Substitutions in a nanobody against a DUF3791 protein

The target is a small DUF3791 domain-containing protein from Bacteroidales, or possibly one domain of it. Its site is mostly helical, with hydrophobic side chains flanked by charged residues and loops.

Target sequence: MNEQIDIPAELYEDEVVCFFADRYHTSTENVVRCFLVQDGICPEQENEPITFRLEDNEMEIMRGLIYGSHS

The binder is a nanobody (VHH), numbered sequentially along the chain like the target.

Starting sequence: QVQLVETGGGLVQAGGSLRLSCAASGNLSDIQVTGWYRQAPGKQRELVAAISRDGITIYADSVQGRFTISRDNAKNAVYLQMNSLTPEDTAVYFCNAFLTRRLGPLWRKLYWGQGTQVTVSS

Predicted structure:
Amino acid sequence: MNEQIDIPAELYEDEVVCFFADRYHTSTENVVRCFLVQDGICPEQENEPITFRLEDNEMEIMRGLIYGSHS
Amino acid sequence: QVQLVETGGGLVQAGGSLRLSCAASGNLSDIQVTGWYRQAPGKQRELVAAISRDGITIYADSVQGRFTISRDNAKNAVYLQMNSLTPEDTAVYFCNAFLTRRLGPLWRKLYWGQGTQVTVSS
Repeated sequence: MNEQIDIPAELYEDEVVCFFADRYHTSTENVVRCFLVQDGICPEQENEPITFRLEDNEMEIMRGLIYGSHS
Repeated sequence: QVQLVETGGGLVQAGGSLRLSCAASGNLSDIQVTGWYRQAPGKQRELVAAISRDGITIYADSVQGRFTISRDNAKNAVYLQMNSLTPEDTAVYFCNAFLTRRLGPLWRKLYWGQGTQVTVSS
């Protein structure tokens, strides 16, 4: 059974996510969507192709912002 | 609770260096992403650098190659080494910390420091 990923609404206004949106000339919604596609959570839709790619380090930063962890 | 205090700002000549420190009162290993931001007079606050729990970094293009962010979980600290400073780096520098937790009702917390002034003279 797959785990459900809950994207906090405030993430779309997060300053790091906004930084990526500015870097790639896109919206914060597209940054999050790109992350989910690259991390294998969501499939890429043919009618909404991803036009940029987050680098490996940017993906790790996004993972830290989106996924919680406890030690 | 995490509390953040920035130190290390000051006046420096162009071409010089400063090292900013951000002391955290909480355990840094619980903080997923921490970063440095700056705000110059009349401008919006901008990301300078961020670092993940595991030490993975990103940098703004304007500081790439000149600034280095690091964290030391044993000392509960985050640092920004700033080299080859120019007057355009003059700003108040802020650290922040982003904590995601699944324990209890608290899900996400963003903490900011008070800021430290960096002034680079020509």

All structures and binding effects here are model predictions, not experimental findings. Each design is built on the parent sequence, the best so far. Substituted residues belong to the binder, and the residues they contact belong to the target.

The first design is D30S/W107F. Asp30 in CDR1 has no steady contact, while Trp107 in CDR3 rests on the target's Pro8. Predicted affinity is lower than for the parent sequence. Neither new residue holds a contact, so the smaller phenylalanine ring may fall short of the proline.

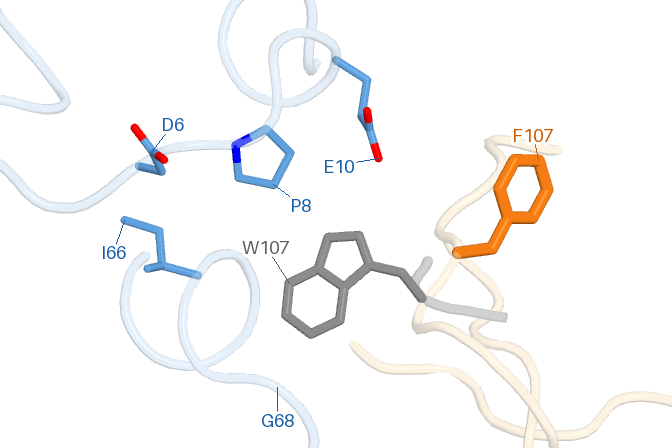
W107F near target Asp6, Pro8 and Ile66, with the old side chain gray, the new one orange and target residues blue. The close-ups each come from a single predicted structure, whose polar contacts are dashed; only those that persist from model to model count as bonds in the text.

I56V/I58Y changes two CDR2 residues. Ile56 lies against the target's Asn57 and Glu60, and Ile58 sits among Phe19, Phe20, Asn57, Glu58 and Ile61. This variant is predicted to be a much weaker binder than the parent. No reliable pose emerges. Tyrosine may be too bulky for the enclosed position 58, though the substitutions are not separated.

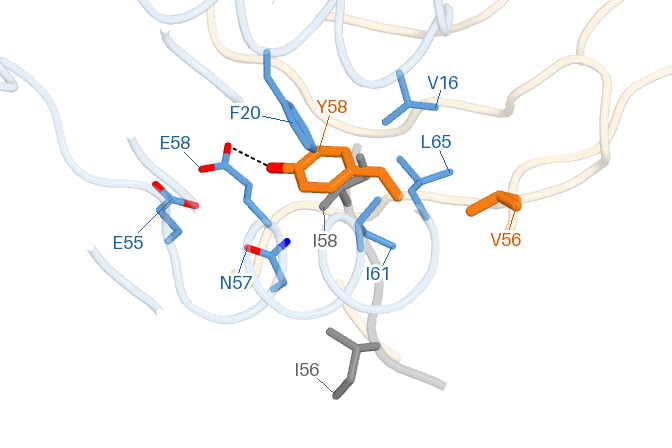
I58Y and I56V with target Phe20, Asn57, Glu58 and Ile61.

V33F/W107L alters CDR1 Val33, which contacts the target's Gly64 and Leu65, and Trp107, beside Pro8. Set against the parent, it is expected to bind far more weakly. Its placement is uncertain. Phenylalanine could crowd the helix, and leucine offers proline no aromatic face.

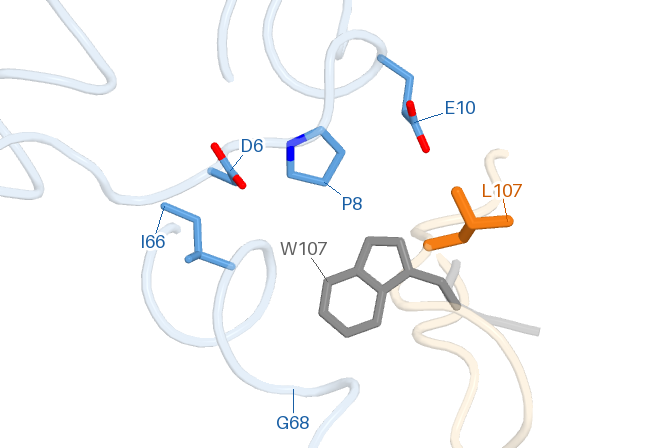
W107L near target Pro8, Glu10 and Ile66.

D30S/I56L pairs the noncontacting Asp30 with Ile56, the neighbor of target Asn57 and Glu60. Modelled affinity is far lower than the parent's, with no dependable complex. D30S was compatible with a defined pose earlier, so suspicion falls on leucine, which branches farther from the backbone than isoleucine.

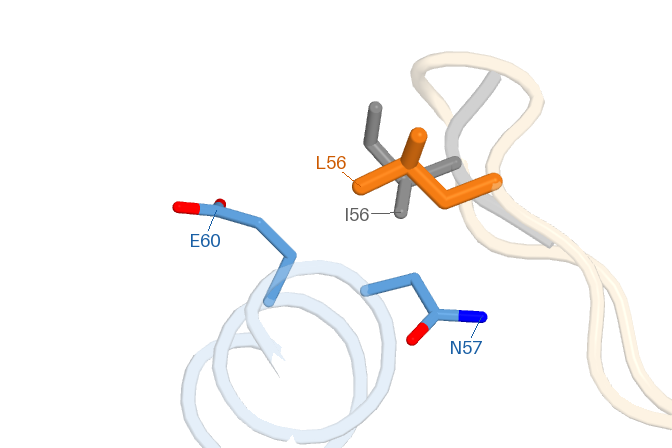
I56L with target Asn57 and Glu60.

In A50M/R108Q, CDR2 Ala50 only grazes the target's Ile61, while CDR3 Arg108 leans on Pro8 and hydrogen bonds to the Leu65 backbone. The variant is a much weaker predicted binder than the parent. Its binding mode is unresolved. Methionine may need more room than exists, and glutamine lacks arginine's reach and charge.

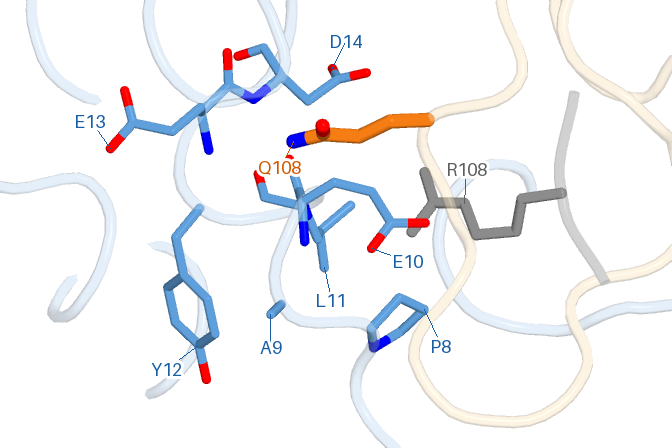
R108Q laid onto the parent's pose, near target Pro8, Glu10 and Asp14.

V33T/L103R replaces Val33, against the target's Gly64 and Leu65, and CDR3 Leu103, which has no lasting contact. Compared with the parent, it is computed to bind far more weakly, without a trustworthy pose. Threonine preserves valine's shape but could put a hydroxyl on a nonpolar surface. An effect of Arg103 cannot be excluded.

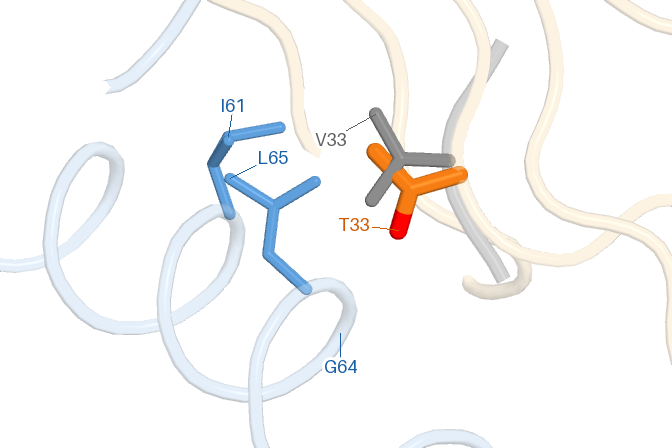
V33T with target Ile61, Gly64 and Leu65.

I51V/S52Y changes Ile51 and Ser52 in CDR2, both just brushing the target's Ile61. Predicted affinity falls far below the parent's, and the model cannot place the binder with confidence. Such faint contacts explain little, although a tyrosine in place of serine might obstruct the helix.

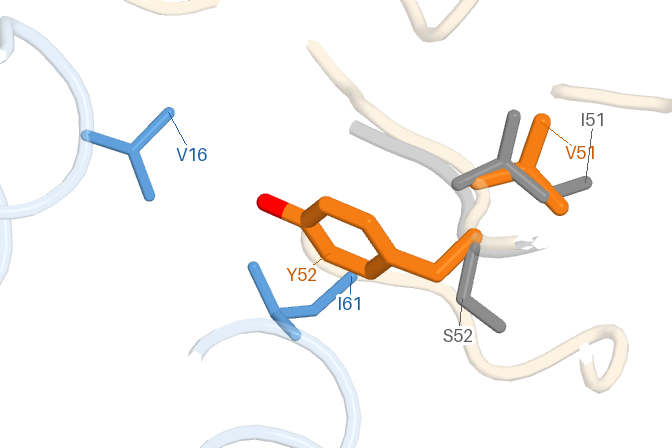
S52Y and I51V laid onto the parent's pose, near target Val16 and Ile61.

A50K/R101L involves Ala50, at the edge of target Ile61, and CDR3 Arg101, which skims His70. This variant is expected to be a much weaker binder than the parent. It has no settled pose. A long, charged lysine plausibly suits this hydrophobic patch poorly, but the share due to Leu101 is unknown.

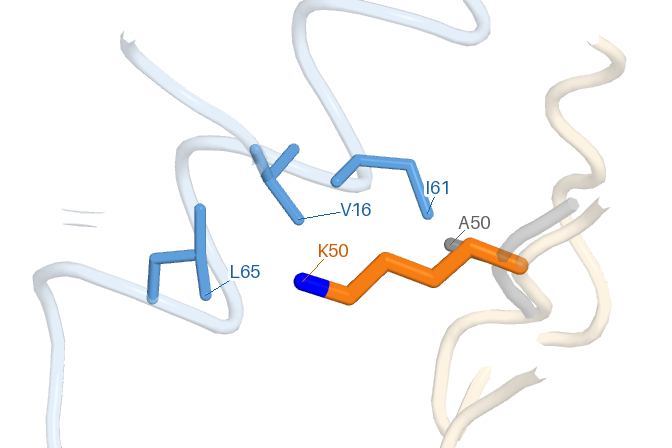
A50K laid onto the parent's pose, near target Val16, Ile61 and Leu65.

Q32R/I56T replaces CDR1 Gln32, which touches the target's Gly64 and hydrogen bonds to Ser69, and Ile56, beside Asn57 and Glu60. Against the parent, it is a far weaker binder in the model. No credible arrangement is found. Arginine may overfill its position, or threonine may supply too little nonpolar surface.

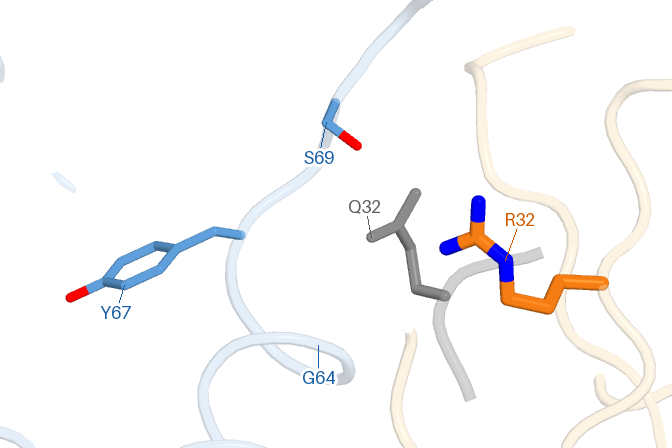
Q32R laid onto the parent's pose, near target Gly64, Tyr67 and Ser69.

D30T/I58P combines Asp30, free of steady contacts, with Ile58, nestled by the target's Phe19, Phe20 and Ile61. Computed affinity is far lower than the parent's, and the pose is unreliable. Proline is the likelier cause, since it shortens the side chain and removes a backbone hydrogen bond donor.

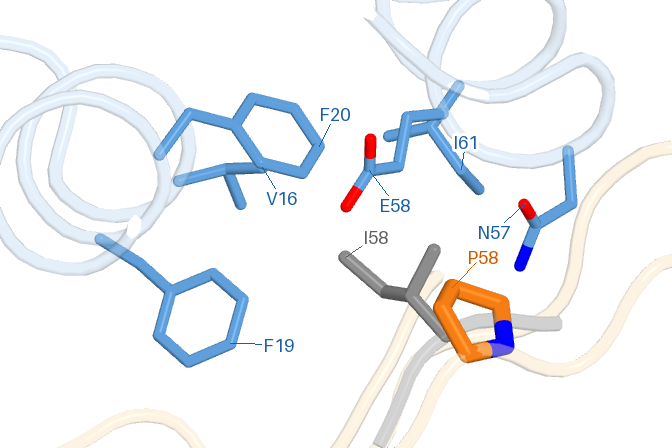
I58P laid onto the parent's pose, near target Phe19, Phe20 and Ile61.

F98I/L106Y lies within CDR3, where Phe98 contacts the target's Leu65 and Leu106 has no stable partner. The variant is predicted to be a much stronger binder than the parent, and becomes the new parent sequence. Ile98 keeps the Leu65 contact, while Tyr106 rests on Pro8 and hydrogen bonds to the Leu65 backbone. Tyrosine suits both jobs, having a ring and a hydroxyl.

Elsewhere in the loop, Thr100 gains a hydrogen bond to the target's Gly64 backbone, Arg102 meets Tyr67, and Arg108 forms a salt bridge with Asp14. CDR3 appears to seat better as a whole, though neither substitution can be credited alone.

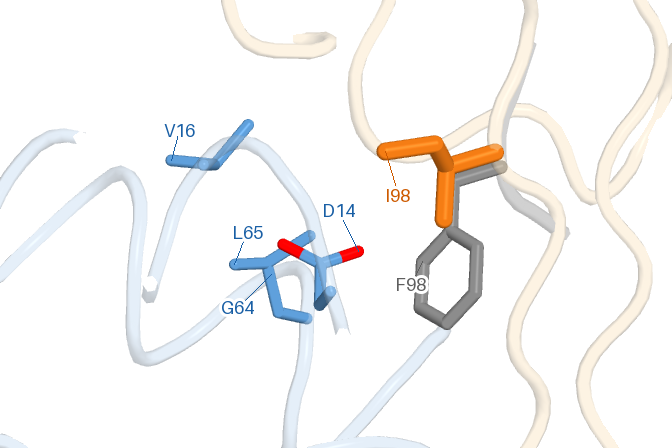
F98I with target Val16, Gly64 and Leu65.

D30L/R108K changes Asp30, now glancing off the target's Ser69, and Arg108, paired with Asp14. Set against the new parent, it is expected to bind much more weakly. Lys108 retains the salt bridge and Leu30 makes no steady contact, but binder Thr100, Arg102 and Tyr106 lose contacts with Gly64, Tyr67 and Pro8, respectively. Arginine's broad guanidinium group may support the loop in a way charge alone cannot, though Leu30 could also contribute.

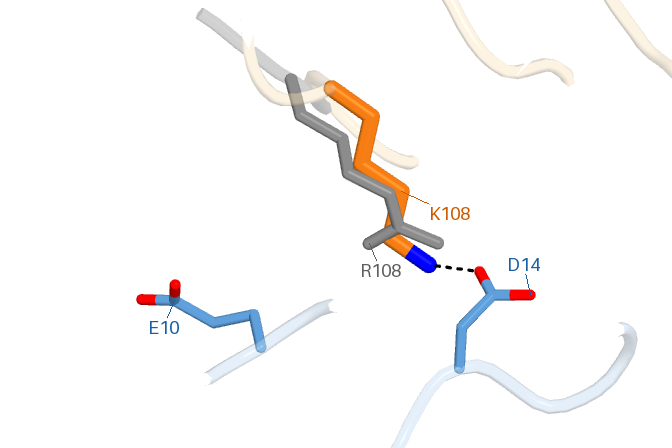
R108K with target Glu10 and Asp14.

T100V/P105G again alters CDR3. Thr100 touches the target's Leu65 and hydrogen bonds to the Gly64 and Ser69 backbones, while Pro105 has no steady contact. Predicted affinity is higher than the parent's, and both substitutions are carried forward. Val100 gives up the Gly64 bond, keeps the backbone bond to Ser69, and fits against Leu65 and Gly68. Binder Val33 loses touch with Gly64. Nonpolar packing may be worth more here than the hydroxyl, or Gly105, still without contacts, may relax the loop.

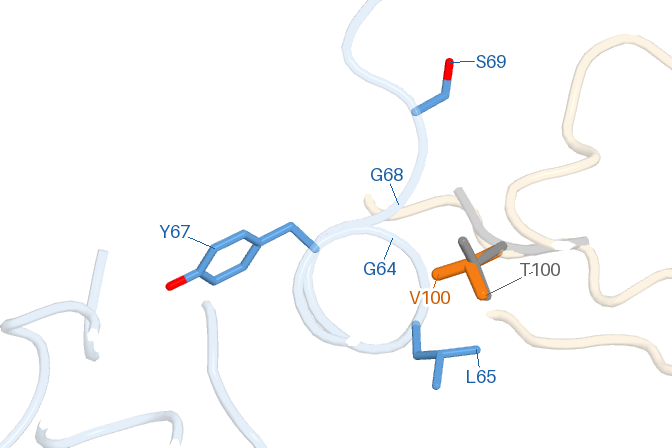
T100V with target Gly64, Leu65, Gly68 and Ser69.

I58T/V100L replaces Ile58, in the target's hollow around Phe19, Phe20 and Ile61, and Val100, against Leu65 and Gly68. The variant is a far weaker predicted binder than the parent, with no convincing pose. Threonine probably underfills the hollow and makes it more polar, and leucine may fit position 100 poorly.

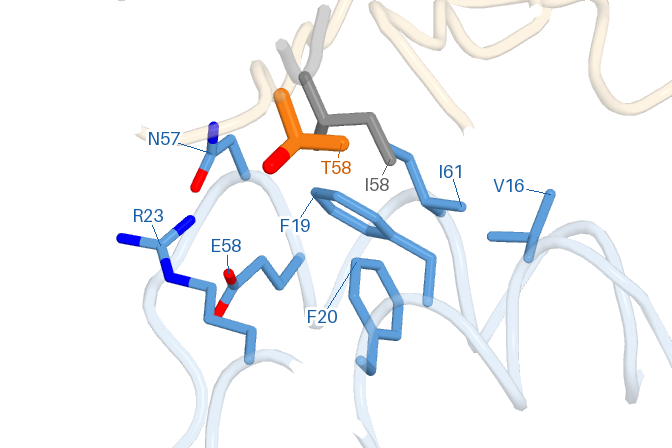
I58T with target Phe19, Phe20 and Ile61.

I56V/T57A changes Ile56, along the target's Asn57 and Glu60, and CDR2 Thr57, which makes a backbone hydrogen bond to Asn57. Set against the parent, it is an equivalent binder in the model and is not adopted. These contacts persist, and binder Val33 gains one with Ile61. Valine seems to preserve enough of isoleucine's branched, nonpolar shape. Although the parent has changed, this points to Tyr58 as the problem in I56V/I58Y.

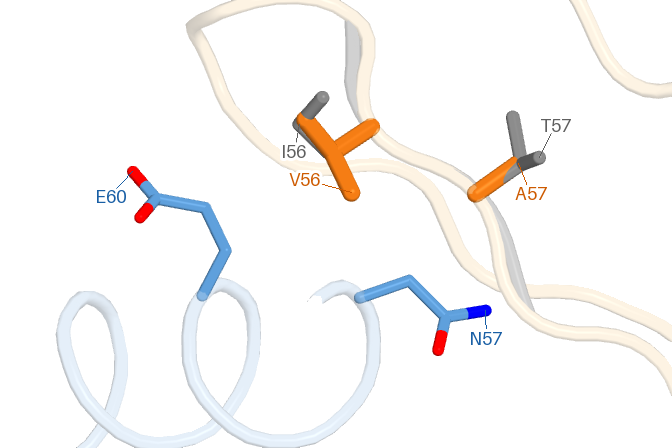
I56V and T57A with target Asn57 and Glu60.

R53A/T57A trims CDR2 Arg53, which scarcely reaches the target's Ser69, and Thr57, bonded to Asn57. Modelled affinity is similar to that of the parent, which stays. Ala53 has no steady contact and Ala57 keeps the backbone bond. Binder Val33 picks up Ile61 and Gly64, while Arg108 loses its packing against Asp14. Neither trimmed side chain appears essential.

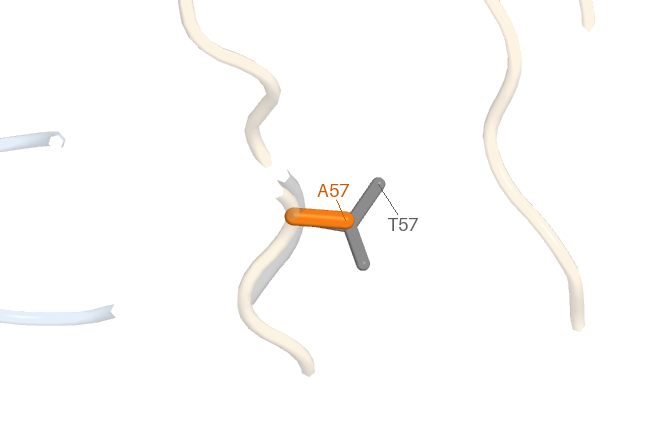
T57A, with no target residue close enough to be drawn.

T57V/I58Q alters Thr57, the backbone partner of target Asn57, and Ile58, beside Phe19, Phe20 and Ile61. This variant is computed to be a much weaker binder than the parent, and its orientation is undetermined. Since position 57 accepts alanine, the likelier cause is glutamine's polar amide among hydrophobic residues.

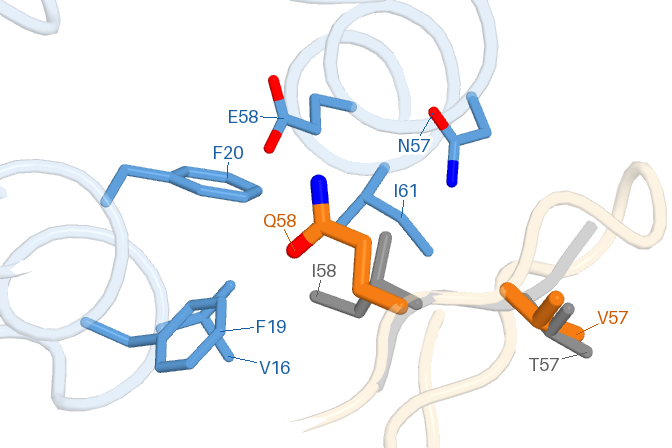
I58Q and T57V laid onto the parent's pose, near target Phe19, Phe20 and Ile61.

V100I/Y106D changes Val100, on the target's Leu65 and Gly68, and Tyr106, which touches Pro8 and Ile66 and bonds to the Leu65 backbone. Relative to the parent, it is expected to bind more weakly. Ile100 contacts Leu65, Ile66 and Tyr67 but lacks the Ser69 bond, and Asp106 holds no contact. Binder Arg102 loses a bond to the Ile66 backbone, while Arg108 trades packing on Asp14 for a bond to the Leu65 backbone. Losing the tyrosine ring probably matters, although the larger Ile100 may also shift the loop.

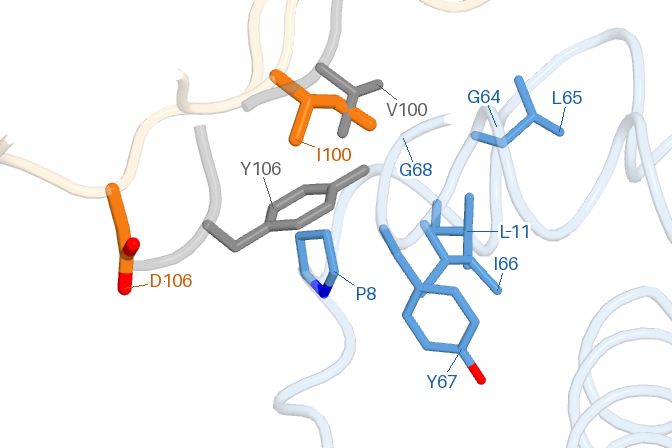
V100I and Y106D with target Pro8, Leu65, Ile66 and Tyr67.

Q32N/T57A shortens Gln32, which lies on the target's Gly64 and Gly68 and bonds to the Ser69 backbone, along with Thr57, bonded to Asn57. Predicted affinity is about the same as the parent's, so the parent is kept. Asn32 still touches both glycines without the Ser69 bond, suggesting that bond is dispensable. Ala57 again retains its backbone interaction.

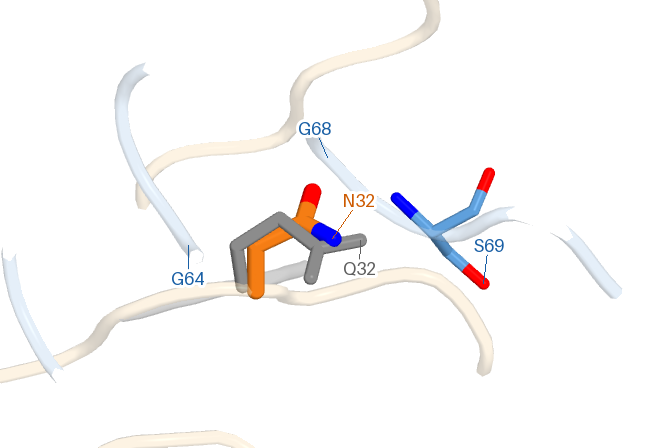
Q32N with target Gly64, Gly68 and Ser69.

The best design overall is F98I/T100V/P105G/L106Y. It is predicted to bind much more strongly than the starting nanobody, with a confidently modelled interface.

Final sequence: QVQLVETGGGLVQAGGSLRLSCAASGNLSDIQVTGWYRQAPGKQRELVAAISRDGITIYADSVQGRFTISRDNAKNAVYLQMNSLTPEDTAVYFCNAILVRRLGGYWRKLYWGQGTQVTVSS

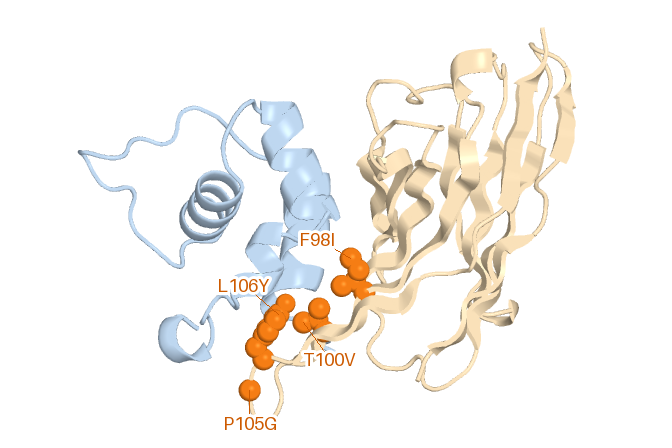
The final complex, with the target pale blue, the binder pale orange and side chains that differ from the start as orange spheres.

For this target, the predictions favor branched hydrophobic side chains at the center of the interface. Binder Ile58 fills the hollow by target Phe19, Phe20 and Ile61, and Val33, Ile98 and Val100 gather around Leu65. Binder position 56 takes isoleucine or valine. In CDR3, Tyr106 covers the target's Pro8 and bonds to the Leu65 backbone, Arg102 engages Ile66 and Tyr67, and Arg108 pairs with Asp14. The framework also contributes, though untested by substitution: binder Tyr37, Arg45 and Trp112 meet target Glu15, Leu47 meets Phe19, and Asp61 pairs with Arg23.

The predictions tolerate alanine at binder positions 53 and 57 and asparagine at 32. They disfavor designs with polar, aromatic or proline replacements at 58, larger residues at 50 or 52, replacements of Val33, Trp107 or Arg108, or aspartate at 106. Because substitutions come in pairs, these cautions remain inferences, best supported at position 58.